Antibody variants against an Apibacter HU domain-containing protein

Our surface is a pair of helical stretches and their neighboring loops, where leucines lie among charged glutamates and lysines. It belongs to the CCDC81-like prokaryotic HU domain-containing protein from Apibacter, and the binder covering it is an antibody Fv. The structures are all computed, so take every effect on binding as a prediction, not a measurement.

Here is the target: MDIVKYCILLLEEANQVTLPSFGKFELKFNSVKKDKDTYQILPPSYSLYFTQQHNLNDTCLADVIAELKPTDIEKAKELVYQTISGWKTILKTHQYLNIENLGIFTAEKEKIIFNLSENSFTTYKNFGLPPL

And here is the starting design: VH: QVQLVQSGAEVKKPGASVKVSCKASGYTFTDHYINWMRQAPGQGLEWMGWINPYNGNPTYADKFQGRVTFTLDTSISTAYMELSRLRSDDTAVYYCARPLSKSIDTLLLKWGQGTLVTVSS VL: DVVMTQSPLSLPVTLGQPASISCRSSQSLLAGLGNNYLHWYLQKPGQSPQLLIYLASDRLWGVPDRFSGSGSGTDFTLKISRVEAEDVGVYYCMQSRQLPFTFGQGTKLEIK

HC and LC mark residues of the antibody's heavy and light chains, and residues without either label are the target's. Numbering runs sequentially along each chain. At the start, CDR-L1 gathers around Glu12, CDR-H3 covers Glu13, and CDR-L2 stretches from Lys5 to Pro70. Each trial is made from the best design so far and compared with it.

We begin in CDR-L1 with LC Tyr37Leu, and predicted binding is weaker. The tyrosine lies against Leu9, Glu12 and Glu13 and hydrogen bonds to Glu12. Leucine, shorter and without a hydroxyl, only grazes Glu12, which probably explains the loss. The tyrosine stays.

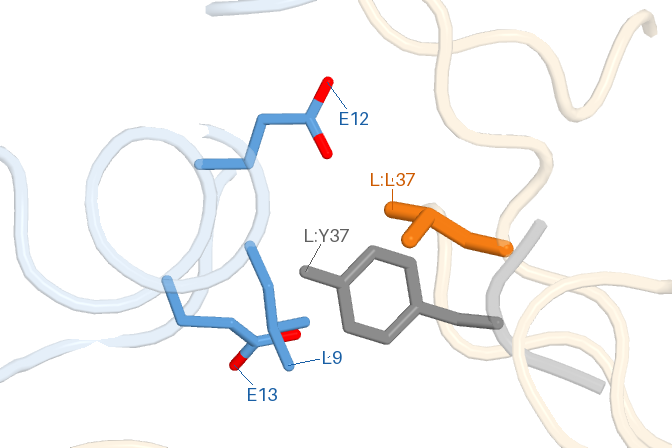
LC Tyr37Leu is shown with the old side chain in gray, the new one in orange, and target Leu9, Glu12 and Glu13 in blue. Here and below, any dashes link polar atoms that lie close in one sampled model; the description keeps to bonds found in a majority of the models.

In CDR-H3, HC Ile104Gln is expected to hurt. Isoleucine rests on Leu9, Leu10 and Glu13, whereas polar glutamine leaves the leucines and hydrogen bonds to the Glu13 backbone. The antibody shifts, gaining some contacts but losing hydrogen bonds from LC Gly34 and LC Asn35 to Glu12. That looks like a poor exchange, and it is not kept.

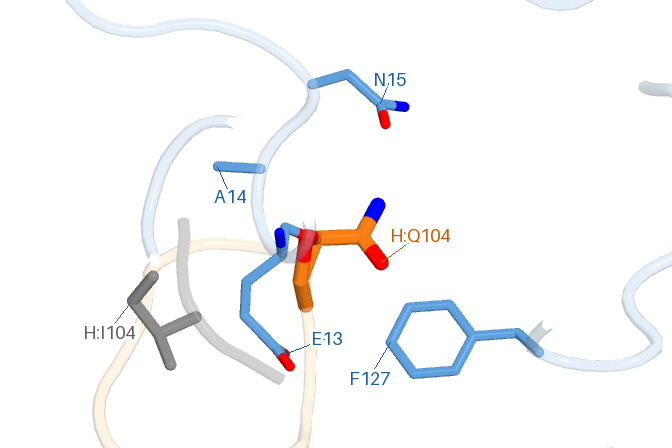
HC Ile104Gln appears near Glu13, Ala14 and Asn15, with the old binder laid onto the new pose.

LC Trp61Gln, in CDR-L2, leaves predicted binding about the same. Glutamine gives up the tryptophan's packing against Leu68, but keeps the backbone hydrogen bond to it and still meets Lys69 and Pro70. The big ring seems dispensable, though without a gain we keep it.

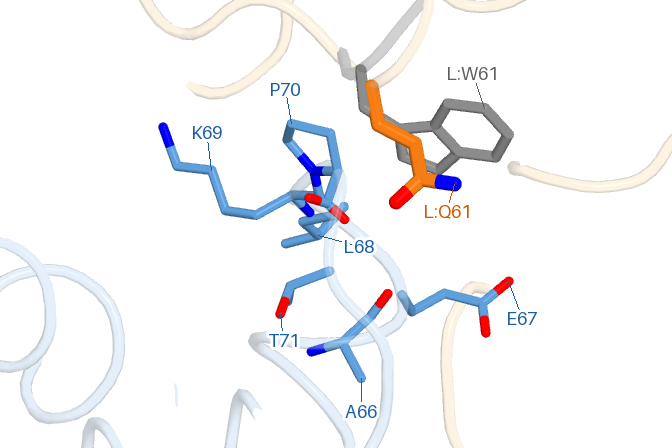
LC Trp61Gln is drawn beside the target stretch from Ala66 to Thr71.

Next is HC Ser103Tyr in CDR-H3, which makes no real difference to the prediction. Serine skims Leu10, Glu13, Ala14 and Cys60, while tyrosine settles onto Leu10 and Cys60. The pose also moves and LC Leu33 leaves Ile8, perhaps cancelling any benefit. Serine remains.

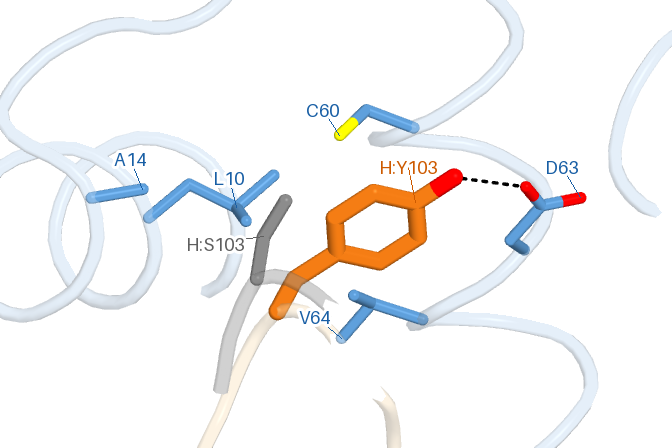
HC Ser103Tyr is shown with Leu10, Ala14, Cys60 and Val64.

With LC Gly32Ile in CDR-L1, we get a predicted gain. Glycine has no side chain and hardly reaches Glu12 and Phe121. Isoleucine extends to Phe29, Tyr46 and Tyr124, and burying a hydrophobic group among these aromatic rings is the likely benefit. This mutation is carried forward.

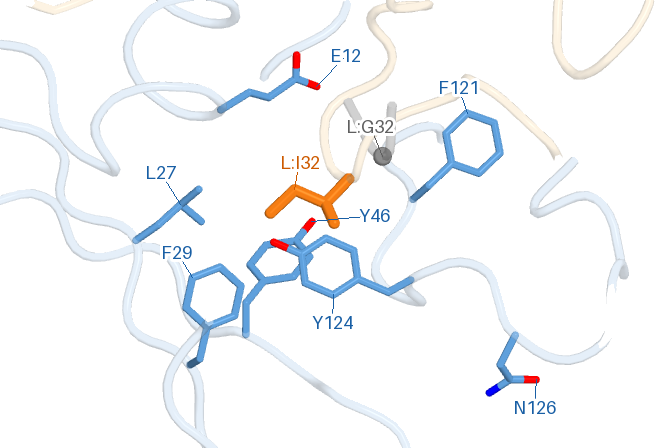
LC Gly32Ile appears with Phe29, Tyr46, Phe121 and Tyr124.

HC Leu107Tyr, LC Gly34Leu and LC Tyr54Phe together bring a large predicted loss. Yet each adds packing: the CDR-H3 tyrosine on Glu13, the CDR-L1 leucine on Ser120, and the framework phenylalanine on Tyr6. Hydrogen bonds to Lys5 and Lys69 appear too, but the HC Asp105 backbone loses its bond to Glu13. Added bulk may disturb the loops around the glutamates. We cannot single out one mutation, and all are dropped.

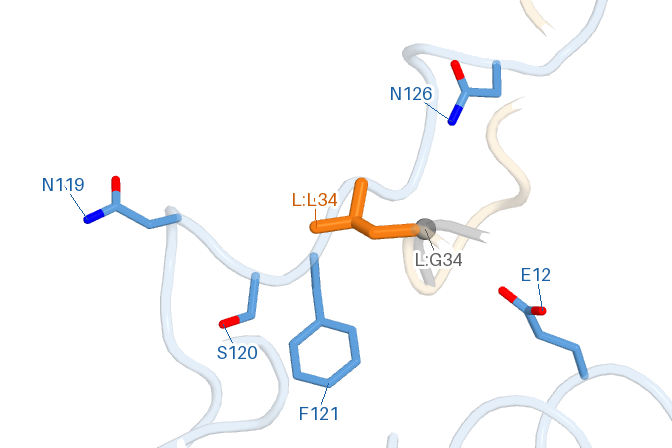
LC Gly34Leu is drawn with Glu12, Ser120 and Phe121.

Pairing HC Ser103Thr with LC Tyr54Asp makes the design less likely to bind, by the model. Threonine stays as loosely engaged as serine. Aspartate trades the tyrosine's packing on Leu68 for a hydrogen bond to Tyr6. Despite new contacts at Lys5 and Ile8, Glu13 loses its bond to HC Asp105 and its contact with LC Tyr37. A looser hold on Leu68 and Glu13 may be the cost, and neither mutation stays.

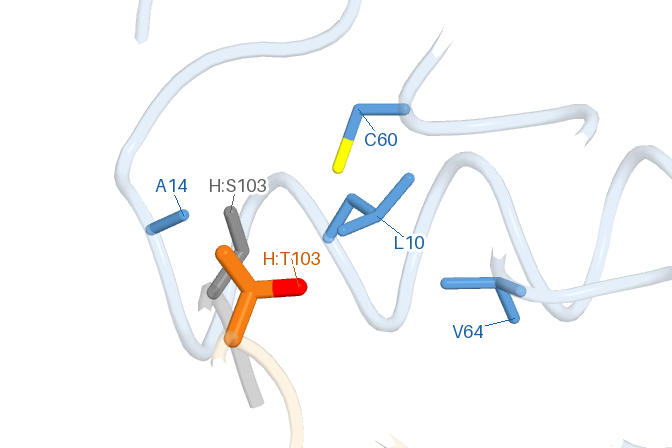
HC Ser103Thr is shown beside Leu10, Ala14, Cys60 and Val64.

HC Ser103Arg with LC Trp61Asp is predicted to be roughly neutral. Arginine lies along Leu10, Ala14 and Cys60 and forms a salt bridge with the target's Asp58. The new aspartate meets Lys69 and Pro70, as tryptophan does, while LC Leu55 comes off Leu9. These changes may balance out, and the pair is set aside.

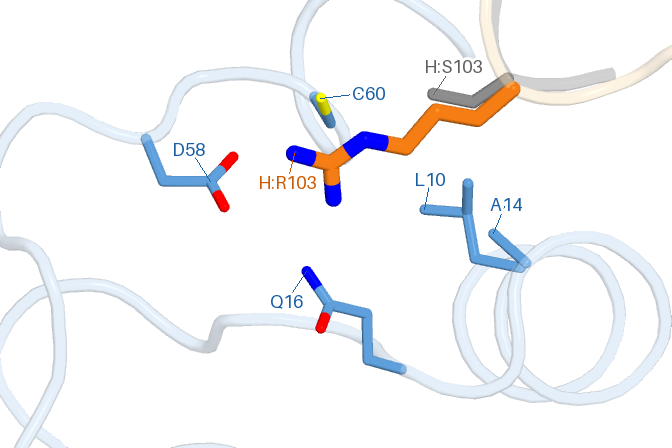
HC Ser103Arg appears with target Leu10, Ala14, Asp58 and Cys60.

Now take HC Ile104Val and HC Leu109Phe, both in CDR-H3: predicted binding is stronger. The smaller valine releases Leu10 but keeps Leu9 and Glu13, and phenylalanine rests against Glu67, which leucine only brushes. Nearby, the HC Thr106 backbone gains a hydrogen bond to Glu13, and the negative charge of HC Asp105 no longer sits close to that glutamate. The loop seems better seated, and the two mutations go forward with shared credit.

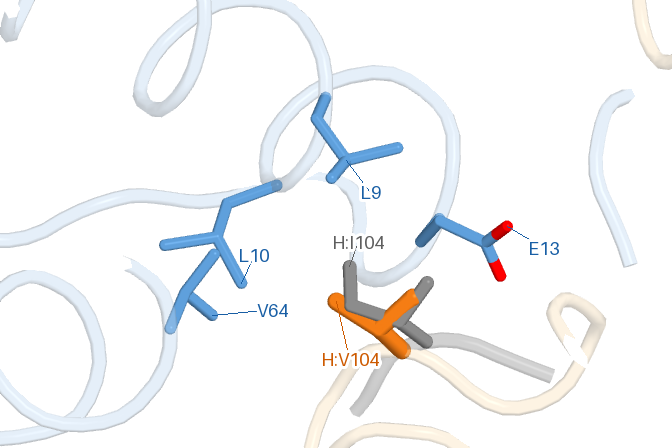
HC Ile104Val is drawn with Leu9, Leu10, Glu13 and Val64.

In CDR-L1, LC Leu30Pro, LC Gly34Asn and LC Tyr37Asp are expected to hurt badly. No reliable pose emerges, so there are no new contacts to read. The original glycine and tyrosine both hydrogen bond to Glu12. Aspartate could repel that glutamate, and adding proline or removing glycine could reshape the loop, but this is conjecture. None is kept.

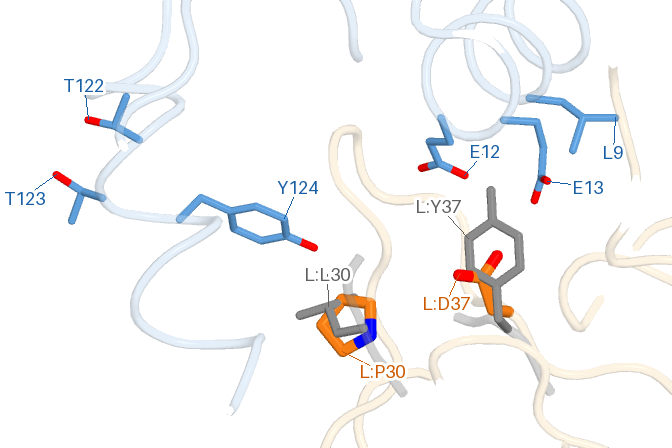
LC Tyr37Asp and LC Leu30Pro are shown with Leu9, Glu12, Glu13, Thr122 and Thr123.

After LC Asp58Asn in CDR-L2, predicted binding is essentially unchanged. The salt bridge to Lys5 becomes a hydrogen bond, and HC Arg98 loses its salt bridge to Glu67. A neutral polar partner appears sufficient for Lys5, but the best design so far retains aspartate.

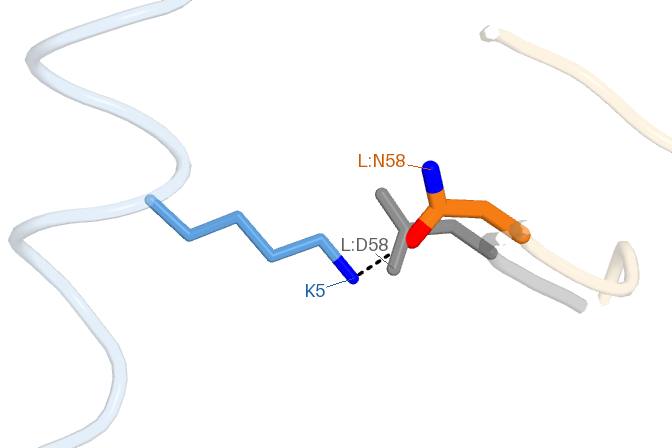
LC Asp58Asn appears beside Lys5.

LC Ser96Tyr, in CDR-L3, makes predicted binding much weaker. Neither side chain holds a lasting contact with the target, so direct contacts do not explain it. The HC Thr106 backbone does lose its bond to Glu13, suggesting that the ring crowds CDR-H3 from within the antibody. We stay with serine.

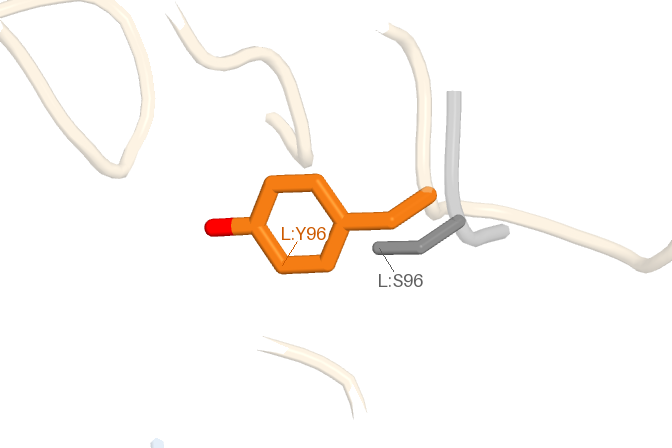
LC Ser96Tyr is shown with no target residue close enough to draw.

For HC Leu100Ile in CDR-H3, the prediction stays about level. Isoleucine keeps Leu68 and lets go of Glu67, while LC Leu30 picks up Thr122. Either hydrophobic isomer seems able to cover Leu68, and leucine remains.

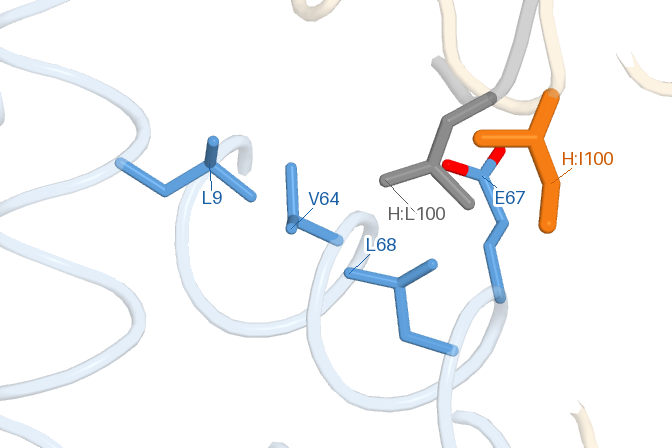
HC Leu100Ile is drawn with Leu9, Val64, Glu67 and Leu68.

Combine HC Leu107Ile, HC Phe109Ile and LC Ala31Asn, and the design is more likely to bind, by the model. HC Ile107 sits against Leu9, whereas the leucine merely grazes Glu13. HC Ile109 largely withdraws from Glu67. In CDR-L1, LC Asn31 stays on Glu12 but lacks the alanine's backbone bond to Thr123. The hydrophobic contact with Leu9 is a plausible contributor, though nothing isolates it. All three are carried forward.

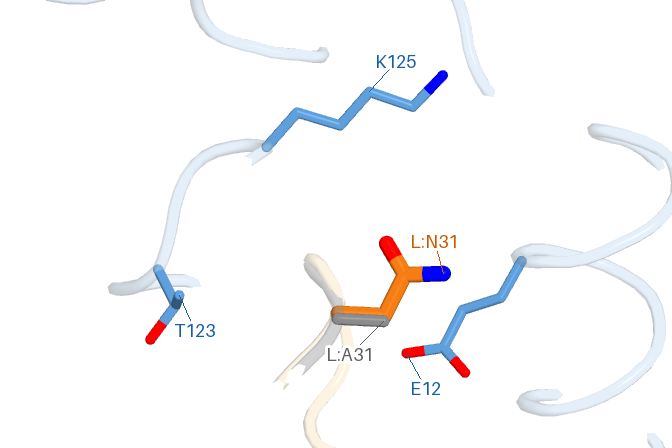
LC Ala31Asn appears with Glu12, Thr123 and Lys125.

The trial of HC Ser103Leu, HC Ile107Val and LC Asn35Met gives a steep predicted loss. Leucine gains Leu10 and Cys60, while valine falls short of Leu9. Methionine, in CDR-L1, spreads over Lys5, Ile8, Leu9, Glu12 and Tyr124 and keeps the backbone bond to Glu12, but cannot replace the asparagine's side-chain hydrogen bond. Wider packing apparently fails to repay these losses, and the set is discarded.

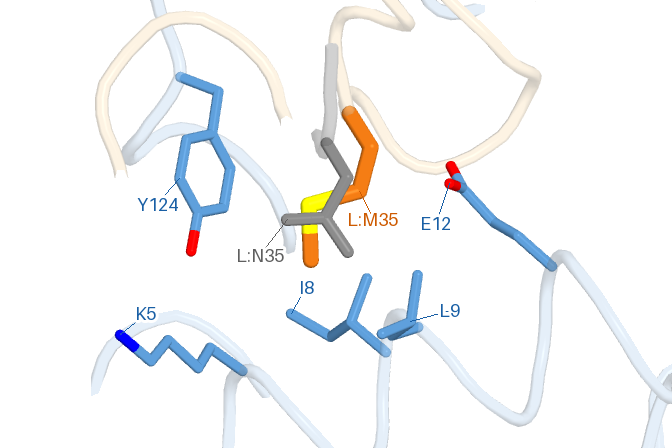
LC Asn35Met is shown with Lys5, Ile8, Leu9, Glu12 and Tyr124.

On its own, HC Val104Met leaves predicted binding far weaker. Methionine keeps Leu9 and Glu13 and adds Leu10 and Val64, so the contacts offer no clear explanation. Since glutamine also fares poorly here, the position may need a compact, beta-branched side chain instead of a long, flexible one. Valine stays.

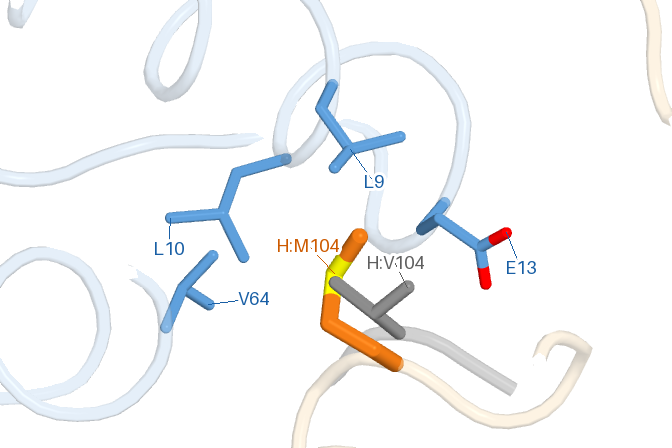
HC Val104Met is drawn among Leu9, Leu10, Glu13 and Val64.

LC Leu33His with LC Trp61Val is expected to hurt severely, and the model cannot place this antibody with confidence. The CDR-L1 leucine nestles among Ile8, Leu11, Glu12 and Phe121, a largely hydrophobic spot that may not suit polar histidine. Earlier replacements of LC Trp61, beside Lys69 and Pro70, are tolerated, which points toward the histidine without proving it. Both mutations are dropped.

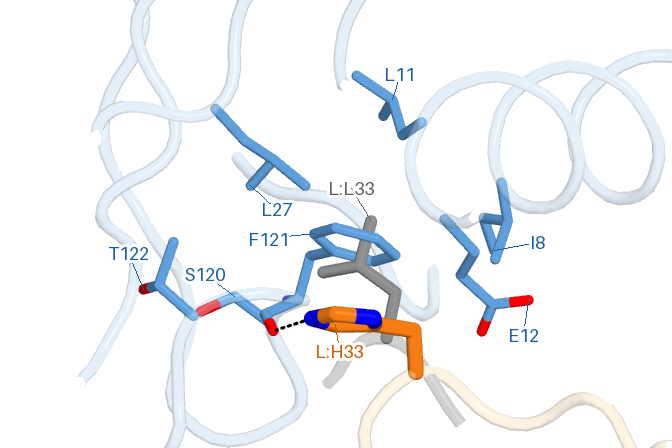
LC Leu33His appears with Ile8, Leu11, Glu12 and Phe121.

The overall best design therefore differs from the start by HC Ile104Val, HC Leu107Ile, HC Leu109Ile, LC Ala31Asn and LC Gly32Ile. Its predicted binding is far stronger, and its interface is modeled with confidence.

Here is its sequence: VH: QVQLVQSGAEVKKPGASVKVSCKASGYTFTDHYINWMRQAPGQGLEWMGWINPYNGNPTYADKFQGRVTFTLDTSISTAYMELSRLRSDDTAVYYCARPLSKSVDTILIKWGQGTLVTVSS VL: DVVMTQSPLSLPVTLGQPASISCRSSQSLLNILGNNYLHWYLQKPGQSPQLLIYLASDRLWGVPDRFSGSGSGTDFTLKISRVEAEDVGVYYCMQSRQLPFTFGQGTKLEIK

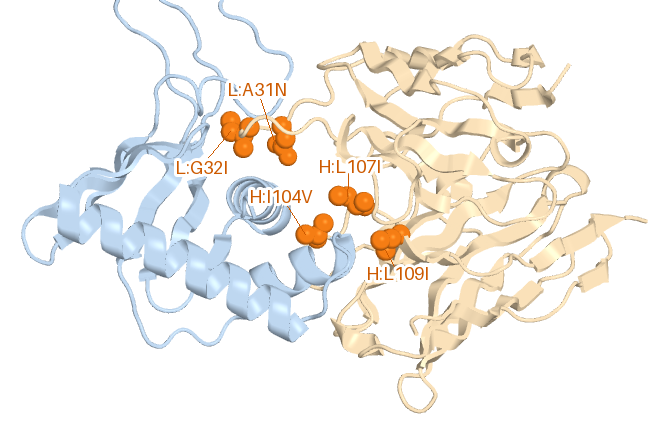
The whole final complex shows the target in pale blue, the binder in pale orange, and side chains that differ from the start as orange spheres.

So what does this target want? The predictions favor hydrogen bonds around Glu12 and Glu13, with hydrophobic packing on either side. Glu12 takes the side chains of LC Asn35 and LC Tyr37, plus the backbone from LC Leu33 through LC Asn35. Glu13 takes HC Thr106 and the HC Asp105 backbone.

Around that center, the favored design puts aliphatic LC Ile32 against Tyr46 and Phe121, LC Leu33 against Ile8 and Leu11, and branched HC Val104 and HC Ile107 against Leu9. HC Leu100 and aromatic LC Tyr54 cover Leu68. The edges look more forgiving: Lys5 accepts a charged or neutral polar partner, and some replacements of HC Ser103 and LC Trp61 change little.

The predictions argue against long, flexible side chains at HC position 104, a bulky ring at LC position 96, and giving up hydrogen bonds to the two central glutamates, even in return for more packing.